The target is a DUF6626 family protein from Aurantimonas, possibly a single domain of it.

Target sequence: MKISDVYRELSSAEFARSQLEFSEIWLGRSKRYYSHLLAEGREPGIGTLIALEGRLRRQAGIAVQPEDRELLRRLGQRLRLHIETRGLIRAHRTRAGISTAESESLDRPRT

Starting minibinder: MSLAKKIFREYRDRVKEKAEEFMKKKGMTGDYTIKAKSYLLMPNVIAVVLDFVDLDSEKPGGEVVDIAAVIVNRETNELEIVEDPDAKSQ

Backbone model:
Amino acid sequence: MKISDVYRELSSAEFARSQLEFSEIWLGRSKRYYSHLLAEGREPGIGTLIALEGRLRRQAGIAVQPEDRELLRRLGQRLRLHIETRGLIRAHRTRAGISTAESESLDRPRT
Amino acid sequence: MSLAKKIFREYRDRVKEKAEEFMKKKGMTGDYTIKAKSYLLMPNVIAVVLDFVDLDSEKPGGEVVDIAAVIVNRETNELEIVEDPDAKSQ
Repeated sequence: MKISDVYRELSSAEFARSQLEFSEIWLGRSKRYYSHLLAEGREPGIGTLIALEGRLRRQAGIAVQPEDRELLRRLGQRLRLHIETRGLIRAHRTRAGISTAESESLDRPRT
Repeated sequence: MSLAKKIFREYRDRVKEKAEEFMKKKGMTGDYTIKAKSYLLMPNVIAVVLDFVDLDSEKPGGEVVDIAAVIVNRETNELEIVEDPDAKSQ
């Protein structure tokens, strides 16, 4: 999941009506933060994603329309998966010098 | 063999293809191999952490030069690659 996917879905549902609003309200950053990320081809750091998840959860809790609640909940779940996967990569990096019996080469098909 | 590993093997060729796309974007040319090291299994998703190993290294088994993950959505069969840019920037 890219941050632009989240912006597109929130914009389509009229929750984030501009890039400036997305930066400030949803990401908790300066108003040009998101446009700078796009220009640099970068993704937000983990702390910004955690803030976005918190905003999604809060908005899901107060949304009146069932479809808005489902959208916000689904985006929150996808974002949580992304955050946890990045955490798994970090945990794996700290163990990179440790050999494991579970490693499997993708170049050796097991039919 | 763990349940996660059995499920991963259903998607092995697709995961390899996605990982090779990542290698191209990163400019990883030469003699590389991709090793699946860790798995996260959730009801409709499997995530697999991959080591990208440069076999031109002087050490047996090569040298891990990058780490990324592939998320497989088992409902849609869509694959997504994930990296941790915060760790690289440090």

All structures and all effects of sequence changes are inferred by computation, not measured.

The first trial changes binder Lys37 to His, Ala68 to Phe and Val82 to Asn. All sit on strands: Lys37 packs against target His92 and Ser103, Ala68 grazes target Ile89, and Val82 rests on target Thr85. Interaction is predicted to be disfavoured, so the starting design remains the reference. No reliable complex emerges, though a polar amide may be a poor substitute for valine's packing.

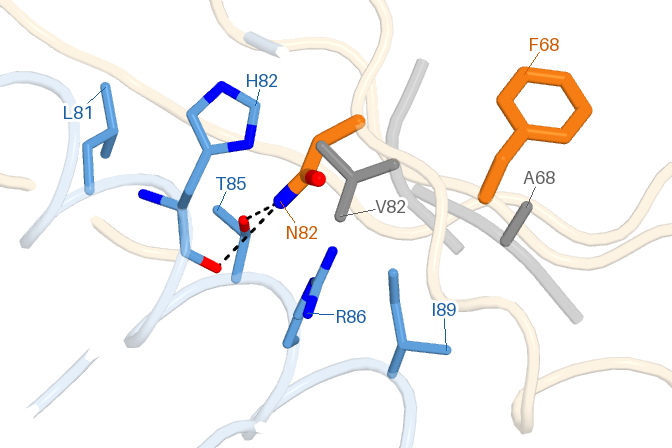
Binder Val82 to Asn and Ala68 to Phe near target Thr85 and Ile89, with old side chains gray, new ones orange and target residues blue. Throughout, dashed lines are the polar contacts of just the one model drawn; the text counts only contacts that most of the models share.

The second trial changes binder Arg9 to Lys, Ala69 to Glu and Asp86 to Glu. Helical Arg9 forms a salt bridge with target Glu104, strand residue Ala69 packs against target Ile89, and loop residue Asp86 pairs with target Arg90. The result is a large predicted affinity loss, with no dependable pose. The first and last substitutions conserve charge, so suspicion falls on the carboxylate placed against hydrophobic target Ile89.

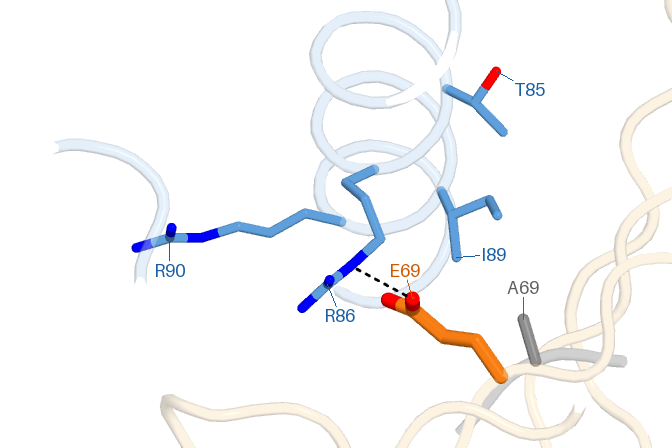
Binder Ala69 to Glu near target Thr85, Arg86, Ile89 and Arg90.

Next come binder Ala36 to Lys, Ala69 to Val and Val82 to Thr. Ala36, on the first strand, hydrogen-bonds backbone to backbone with target Glu104, while the others meet target Ile89 and Thr85. This variant is expected to bind worse. Its placement is uncertain, but crowding at either alanine site is plausible.

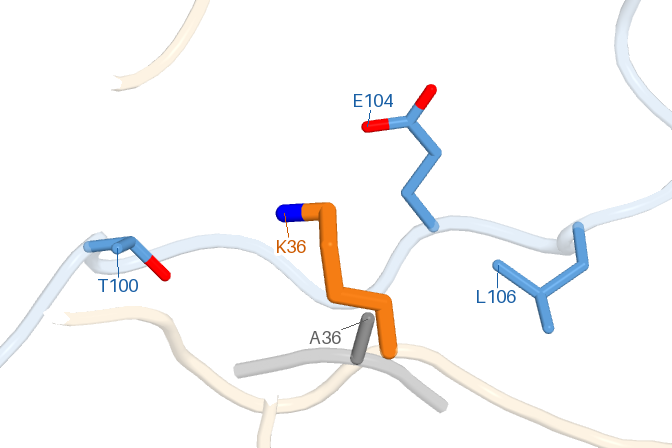
Binder Ala36 to Lys near target Glu104 and Leu106.

The fourth trial makes binder Arg12 to Leu, Val82 to Leu and Ala87 to Tyr. From the helix, Arg12 pairs with target Glu104, packs against Leu106 and hydrogen-bonds to the backbone of Ser105 and Arg108. Val82 touches target Thr85, and loop residue Ala87 contacts target Arg93. Interaction is predicted to be disfavoured, and no credible pose results. Leucine cannot supply arginine's polar bonds, a likely but unisolated cost.

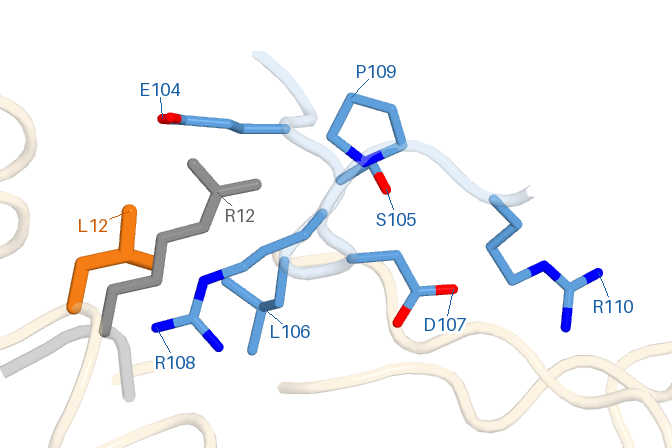
Binder Arg12 to Leu beside target Glu104, Ser105, Leu106 and Arg108.

The fifth trial changes binder Lys5 to Arg, Leu40 to Ile and Glu80 to Asp. Helical Lys5 bonds to target Glu104 and the backbone of Glu102. On the strands, Leu40 brushes target Leu88 and Glu80 hydrogen-bonds to the backbone of target Met1. Predicted affinity falls. These are conservative substitutions, and without a trustworthy structure the loss goes unexplained.

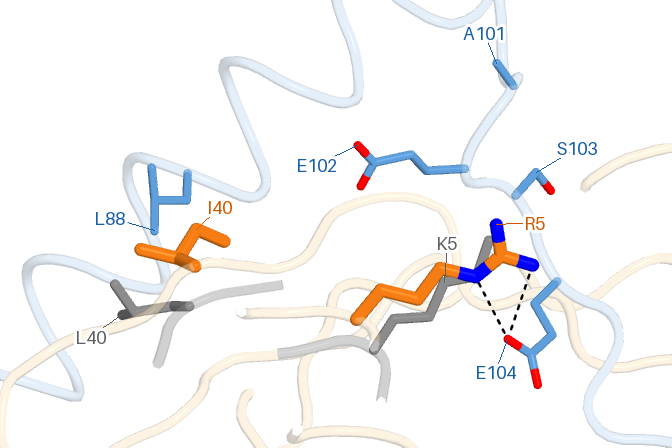
Binder Lys5 to Arg and Leu40 to Ile, with target Leu88, Glu102 and Glu104.

The sixth trial pairs binder Ala47 to Gly with Ala68 to Val, at strand positions that only skim target Thr85 and Ile89, respectively. The variant is modelled to bind worse, with its docking unresolved. Glycine may loosen the binder's sheet.

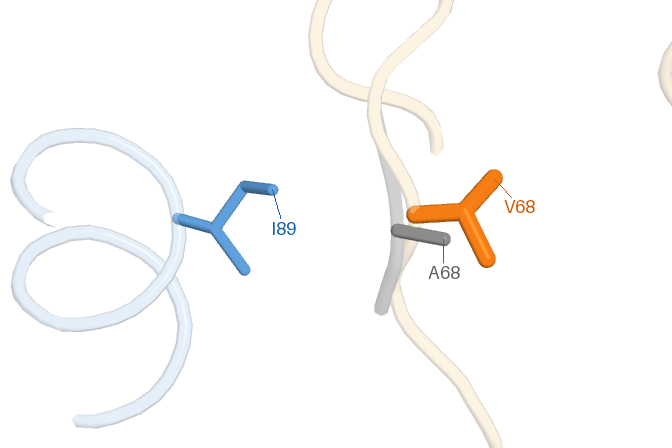
Binder Ala68 to Val near target Ile89.

The seventh trial combines binder Lys16 to Val, Ile67 to Leu and Glu80 to Arg. Helical Lys16 lies against target Leu106, strand residue Ile67 against target Ile89, His92 and Arg93, and Glu80 against target Met1. Interaction is predicted to be disfavoured, again without a firm pose. Both replacements of Glu80 accompany losses, so its reach and charge may matter together.

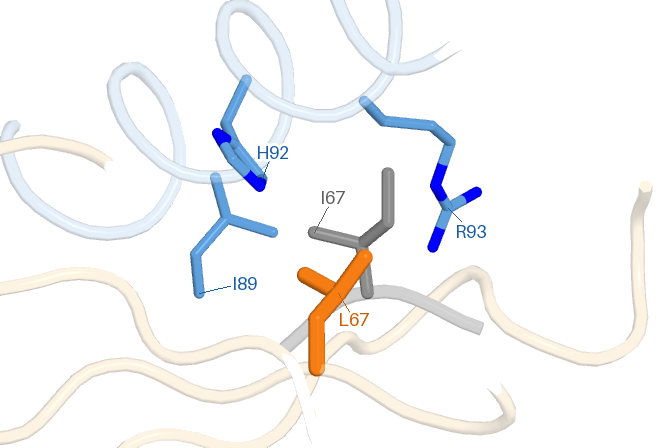
Binder Ile67 to Leu beside target Ile89, His92 and Arg93.

The eighth trial changes binder Arg9 to Glu, Lys37 to Leu and Ala68 to Leu. The original residues contact target Glu104, the His92 and Ser103 pair, and, faintly, Ile89. Predicted affinity is at parity, and the reference stays. Binder Glu9 now sits near the like charge of target Glu104, Leu37 keeps target His92, and Leu68 still only grazes target Ile89. The salt bridge from Arg9 appears dispensable, and bulk alone at binder position 68 is unlikely to explain the earlier losses.

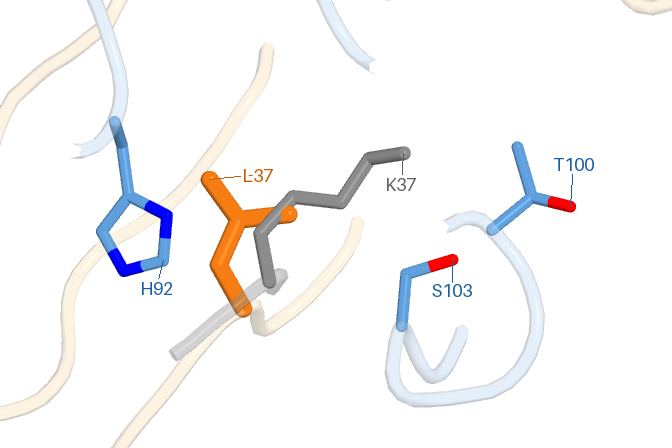
Binder Lys37 to Leu near target His92 and Ser103.

The ninth trial makes binder Lys35 to Gln, Ala69 to Met and Asp84 to Glu. Strand residue Lys35 packs against target Ser105, Ala69 meets target Ile89, and loop residue Asp84 forms salt bridges with target Arg86 and Arg90. The variant is expected to bind far worse and cannot be placed reliably. Methionine is hydrophobic, so the recurring trouble at binder position 69 may concern space, though a longer acid at 84 could also misalign its charge.

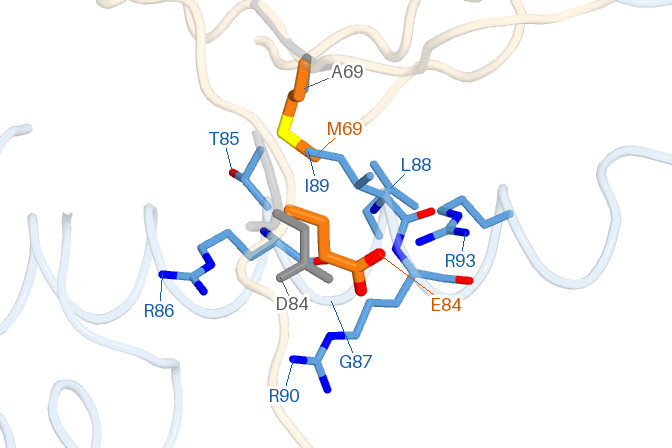
Binder Asp84 to Glu and Ala69 to Met, laid onto the earlier pose near target Arg86, Ile89 and Arg90.

The tenth trial changes binder Thr33 to Lys, Glu83 to Val and Lys88 to Trp. Strand residue Thr33 hydrogen-bonds to target Ser105 and Asp107. In the loop, Glu83 brushes target Arg86 and Ile89, and Lys88 brushes target Arg93. Interaction is predicted to be essentially unaffected, and the reference is kept. Binder Lys33 gives up the hydrogen bonds, Val83 stays peripheral and Trp88 packs against target Arg93, so gains and losses may cancel.

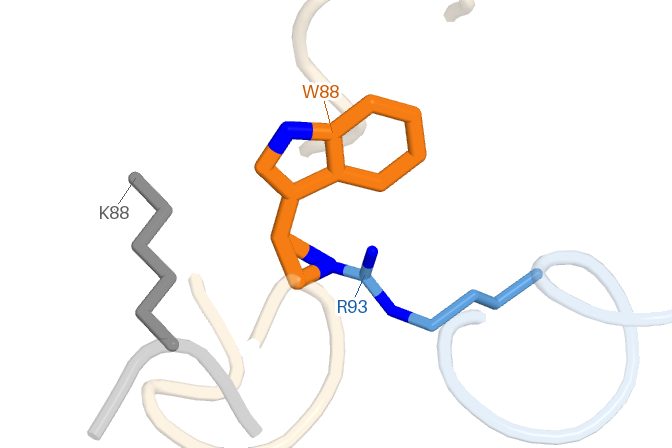
Binder Lys88 to Trp beside target Arg93, with the old binder laid onto the new pose.

The eleventh trial makes binder Lys37 to Ala, Ser38 to Gly and Ser89 to Asp. Lys37 packs against target His92 and Ser103, its strand neighbour Ser38 hydrogen-bonds to that histidine, and loop residue Ser89 has no lasting contact. Predicted affinity rises, and this becomes the reference. Binder Ala37 still touches target His92, while Gly38 and Asp89 have no consistent partner. Elsewhere, binder Asp13 pairs with target Arg108 and binder Leu50 reaches target Leu106. Smaller side chains may let the strand settle better, but no single substitution can be credited.

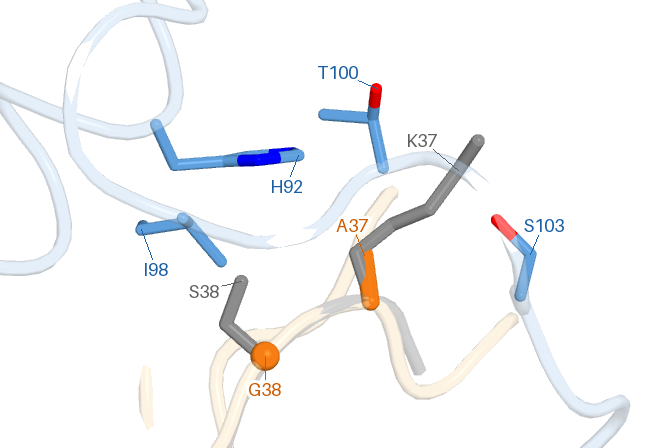
Binder Lys37 to Ala and Ser38 to Gly near target His92 and Ser103.

The twelfth trial changes binder Asp51 to His, Ile67 to Val and Lys88 to Glu. Strand residue Asp51 packs against and hydrogen-bonds to target His92, Ile67 lies on target Ile89, His92 and Arg93, and Lys88 is now unengaged. The variant is modelled to bind better and takes over as the reference. Binder His51 keeps the hydrogen bond, and Glu88 finds no stable partner. Binder Val67 retains the packing and adds a backbone hydrogen bond to target Arg93, which also pairs with binder Asp66. Valine may allow a closer approach while preserving the beta branching that leucine lacked.

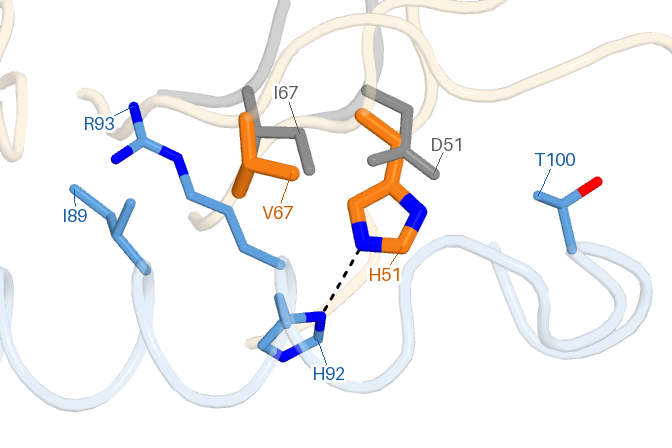
Binder Ile67 to Val and Asp51 to His beside target Ile89, His92 and Arg93.

The thirteenth trial tests binder Ile34 to Pro and Glu88 to Asp. On the first strand, Ile34 both packs against target Leu106 and hydrogen-bonds to its backbone, while Glu88 is free. Interaction is predicted to be about unchanged, and the reference stands. Binder Pro34, lacking an amide hydrogen, loses the bond but keeps the packing, and Asp88 touches target Gly45. The backbone bond seems expendable in this combination.

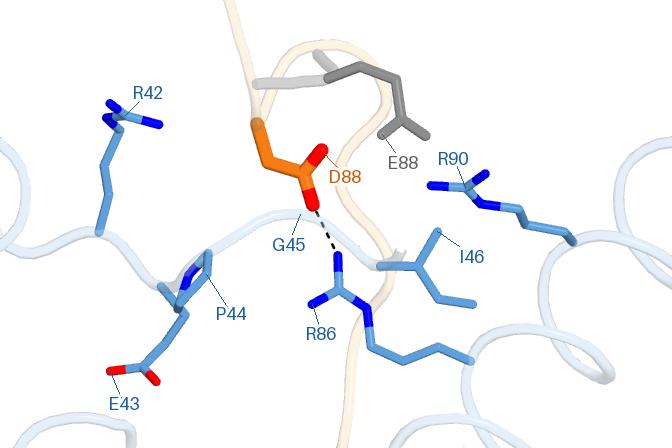
Binder Glu88 to Asp near target Pro44 and Gly45, with the old binder laid onto the new pose.

The fourteenth trial combines binder Ala69 to Pro, Glu83 to Tyr and Glu88 to Asp. Ala69 packs against target Ile89, Glu83 skims target Arg86 and Ile89, and Glu88 has no regular contact. Predicted affinity drops sharply, leaving no convincing pose. Since Asp88 was just tolerated, the other substitutions are likelier causes, especially a proline that could distort the strand facing target Ile89.

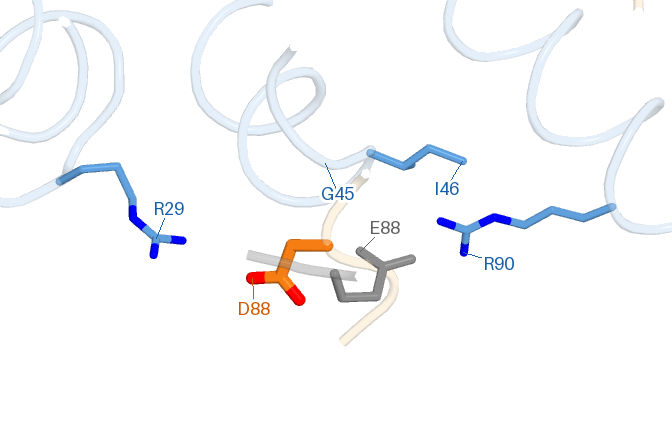
Binder Glu88 to Asp, laid onto the earlier pose near target Arg29, Gly45 and Arg90.

The fifteenth trial makes binder Ile34 to Thr, Val64 to Pro and Glu83 to Asp. Ile34 holds target Leu106, strand residue Val64 touches target Ala96, and Glu83 is marginal. The variant is expected to bind about the same and is not adopted. Binder Thr34 preserves both packing and backbone bonding, Pro64 shifts to target Gly97, and Asp83 pairs with target Arg93. A smaller side chain appears sufficient at binder position 34.

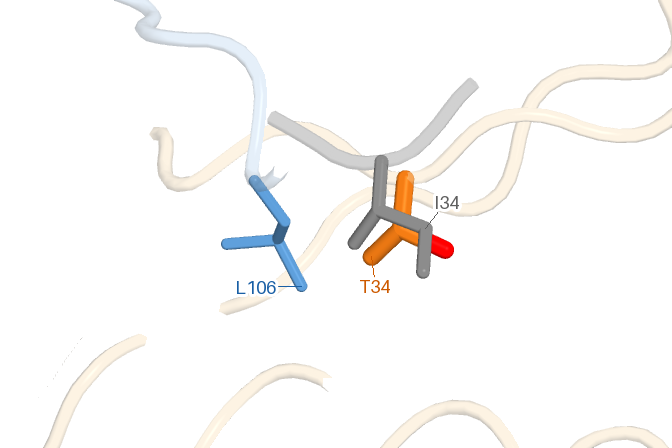
Binder Ile34 to Thr beside target Leu106.

The sixteenth trial changes two strand residues, binder Gly38 to Pro and Asn73 to Asp. Gly38 just reaches target His92, and Asn73 has no persistent contact. Interaction is predicted to be favoured, making this the reference. Neither new residue engages the target steadily, but binder Lys35, Ala36 and Ala37 gain packing against target Ser105, Leu106 and Ser103, respectively. The binder's helix loses salt bridges to target Asp107 and Arg108. The benefit is probably indirect, perhaps from proline restraining the first strand or from added negative charge facing an arginine-rich target.

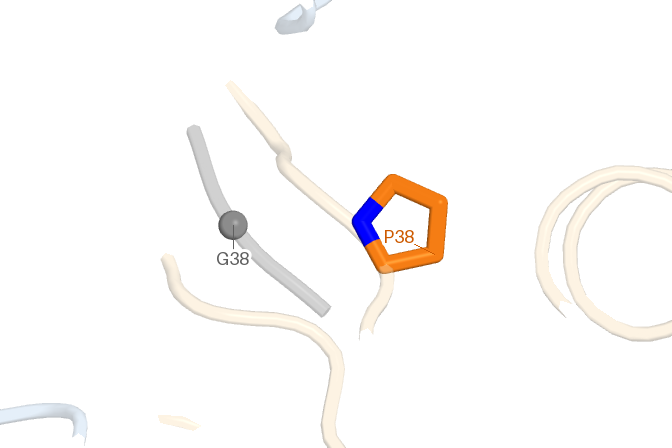
Binder Gly38 to Pro, with the old binder laid onto the new pose and no target residue close enough to draw.

The seventeenth trial makes binder Ala36 to Val, Asp66 to Ser and Glu83 to Gln. Ala36 bonds to the backbone of target Glu104 and packs against Leu106, Asp66 pairs with target Arg93, and Glu83 grazes target Arg86 and Ile89. Predicted affinity holds level, so the reference is retained. Binder Val36 keeps its contacts and adds packing on target Glu104, Ser66 loses the salt bridge, and Gln83 stays marginal. Position 36 seems to admit modest bulk, even if the lysine variant fared poorly.

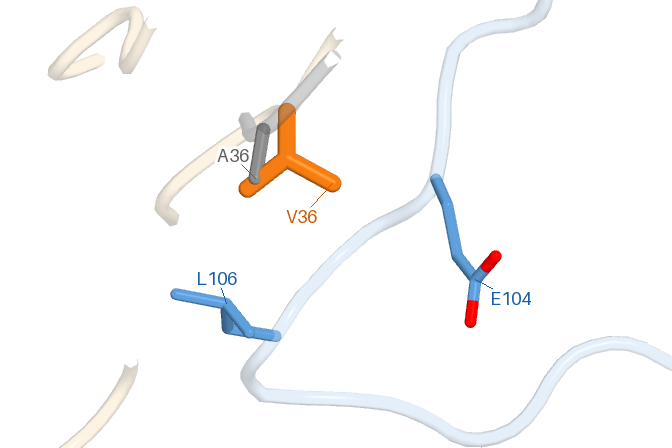
Binder Ala36 to Val beside target Glu104 and Leu106.

The eighteenth trial changes binder Ala19 to Arg and Asp66 to Tyr. Helical Ala19 scarcely reaches target Leu106, and Asp66 pairs with target Arg93. The variant is modelled to bind about as well and is not kept. Binder Arg19 packs against target Leu106 and forms a salt bridge with Asp107, while Tyr66 disengages. Binder Asp84 picks up target Arg93, possibly offsetting that loss.

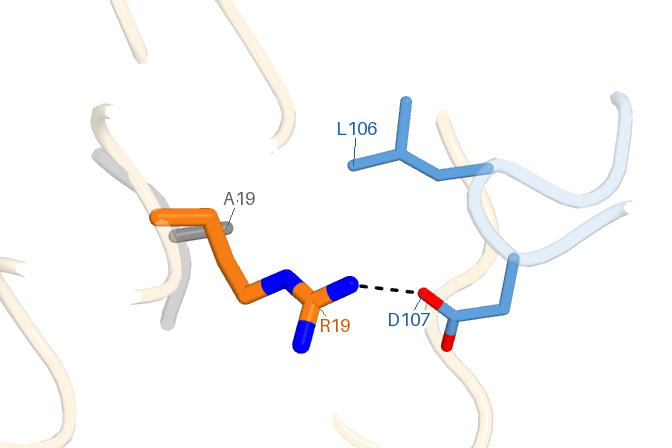
Binder Ala19 to Arg beside target Leu106 and Asp107.

The nineteenth trial makes binder Lys35 to His, Ile71 to Trp and Pro85 to Gln. Lys35 rests on target Ser105, strand residue Ile71 packs against target Leu81, His82 and Thr85, and loop residue Pro85 brushes target Arg86 and Arg93. Interaction is predicted to be disfavoured. Binder His35 keeps its contact and Gln85 touches only lightly, but Trp71 moves to target Arg78 and Leu81. Binder Glu80 also loses a hydrogen bond to target His82. The indole may be too large for the site isoleucine fills.

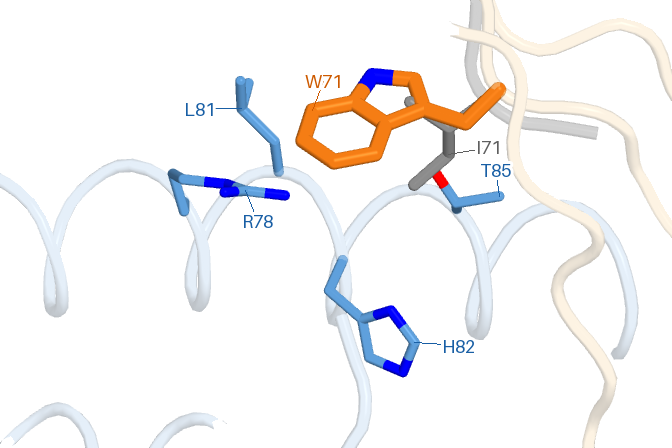
Binder Ile71 to Trp near target Arg78, Leu81, His82 and Thr85.

The best design is the reference from the sixteenth trial, with a confidently modelled interface and far better predicted binding than the start. It carries binder Lys37 to Ala, Ser38 to Pro, Asp51 to His, Ile67 to Val, Asn73 to Asp, Lys88 to Glu and Ser89 to Asp.

Final sequence: MSLAKKIFREYRDRVKEKAEEFMKKKGMTGDYTIKAAPYLLMPNVIAVVLHFVDLDSEKPGGEVVDVAAVIVDRETNELEIVEDPDAEDQ

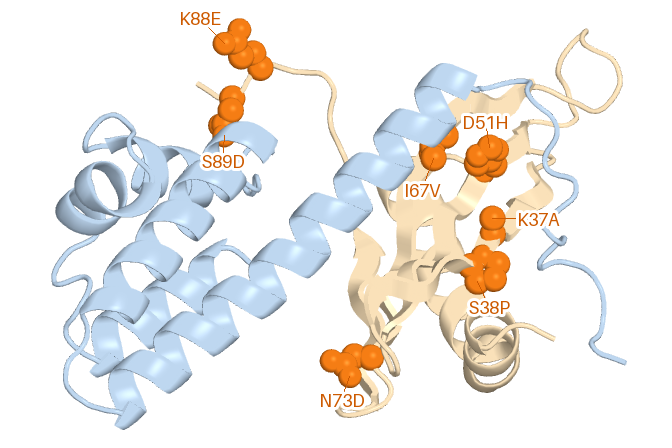
The whole final complex, with the target pale blue, the binder pale orange and side chains that differ from the start as orange spheres.

The predictions favour a binder that holds both the target's loop from Glu104 to Asp107 and its helix from Leu81 to Arg93. At the loop, binder residues 34 and 36 pair with the target's backbone, Phe8 and Lys16 pack against target Leu106, and Arg12 supplies a positive charge for target Glu104. Against the helix, they favour compact nonpolar side chains at binder Val67, Ala69, Ile71 and Val82, with Tyr39 and His51 hydrogen-bonding to target His92. Alanine at 37 and proline at 38 accompany the predicted gains.

Acids suit the rim. Binder Glu80 bonds to target Met1 and His82, Asp84 pairs with target Arg86 and Arg90, and Asp86 with target Arg93. Binder Asp89, unengaged when introduced, reaches target Arg29, Tyr33, Gly45 and Thr48 in the final model. Binder positions 34 and 66 tolerate variation.

The predictions argue most strongly against replacing binder Ala69, and also against altering Lys35, Glu80 or Val82, removing Arg12, or putting tryptophan at 71. Every trial combines substitutions, so each of these preferences remains an inference.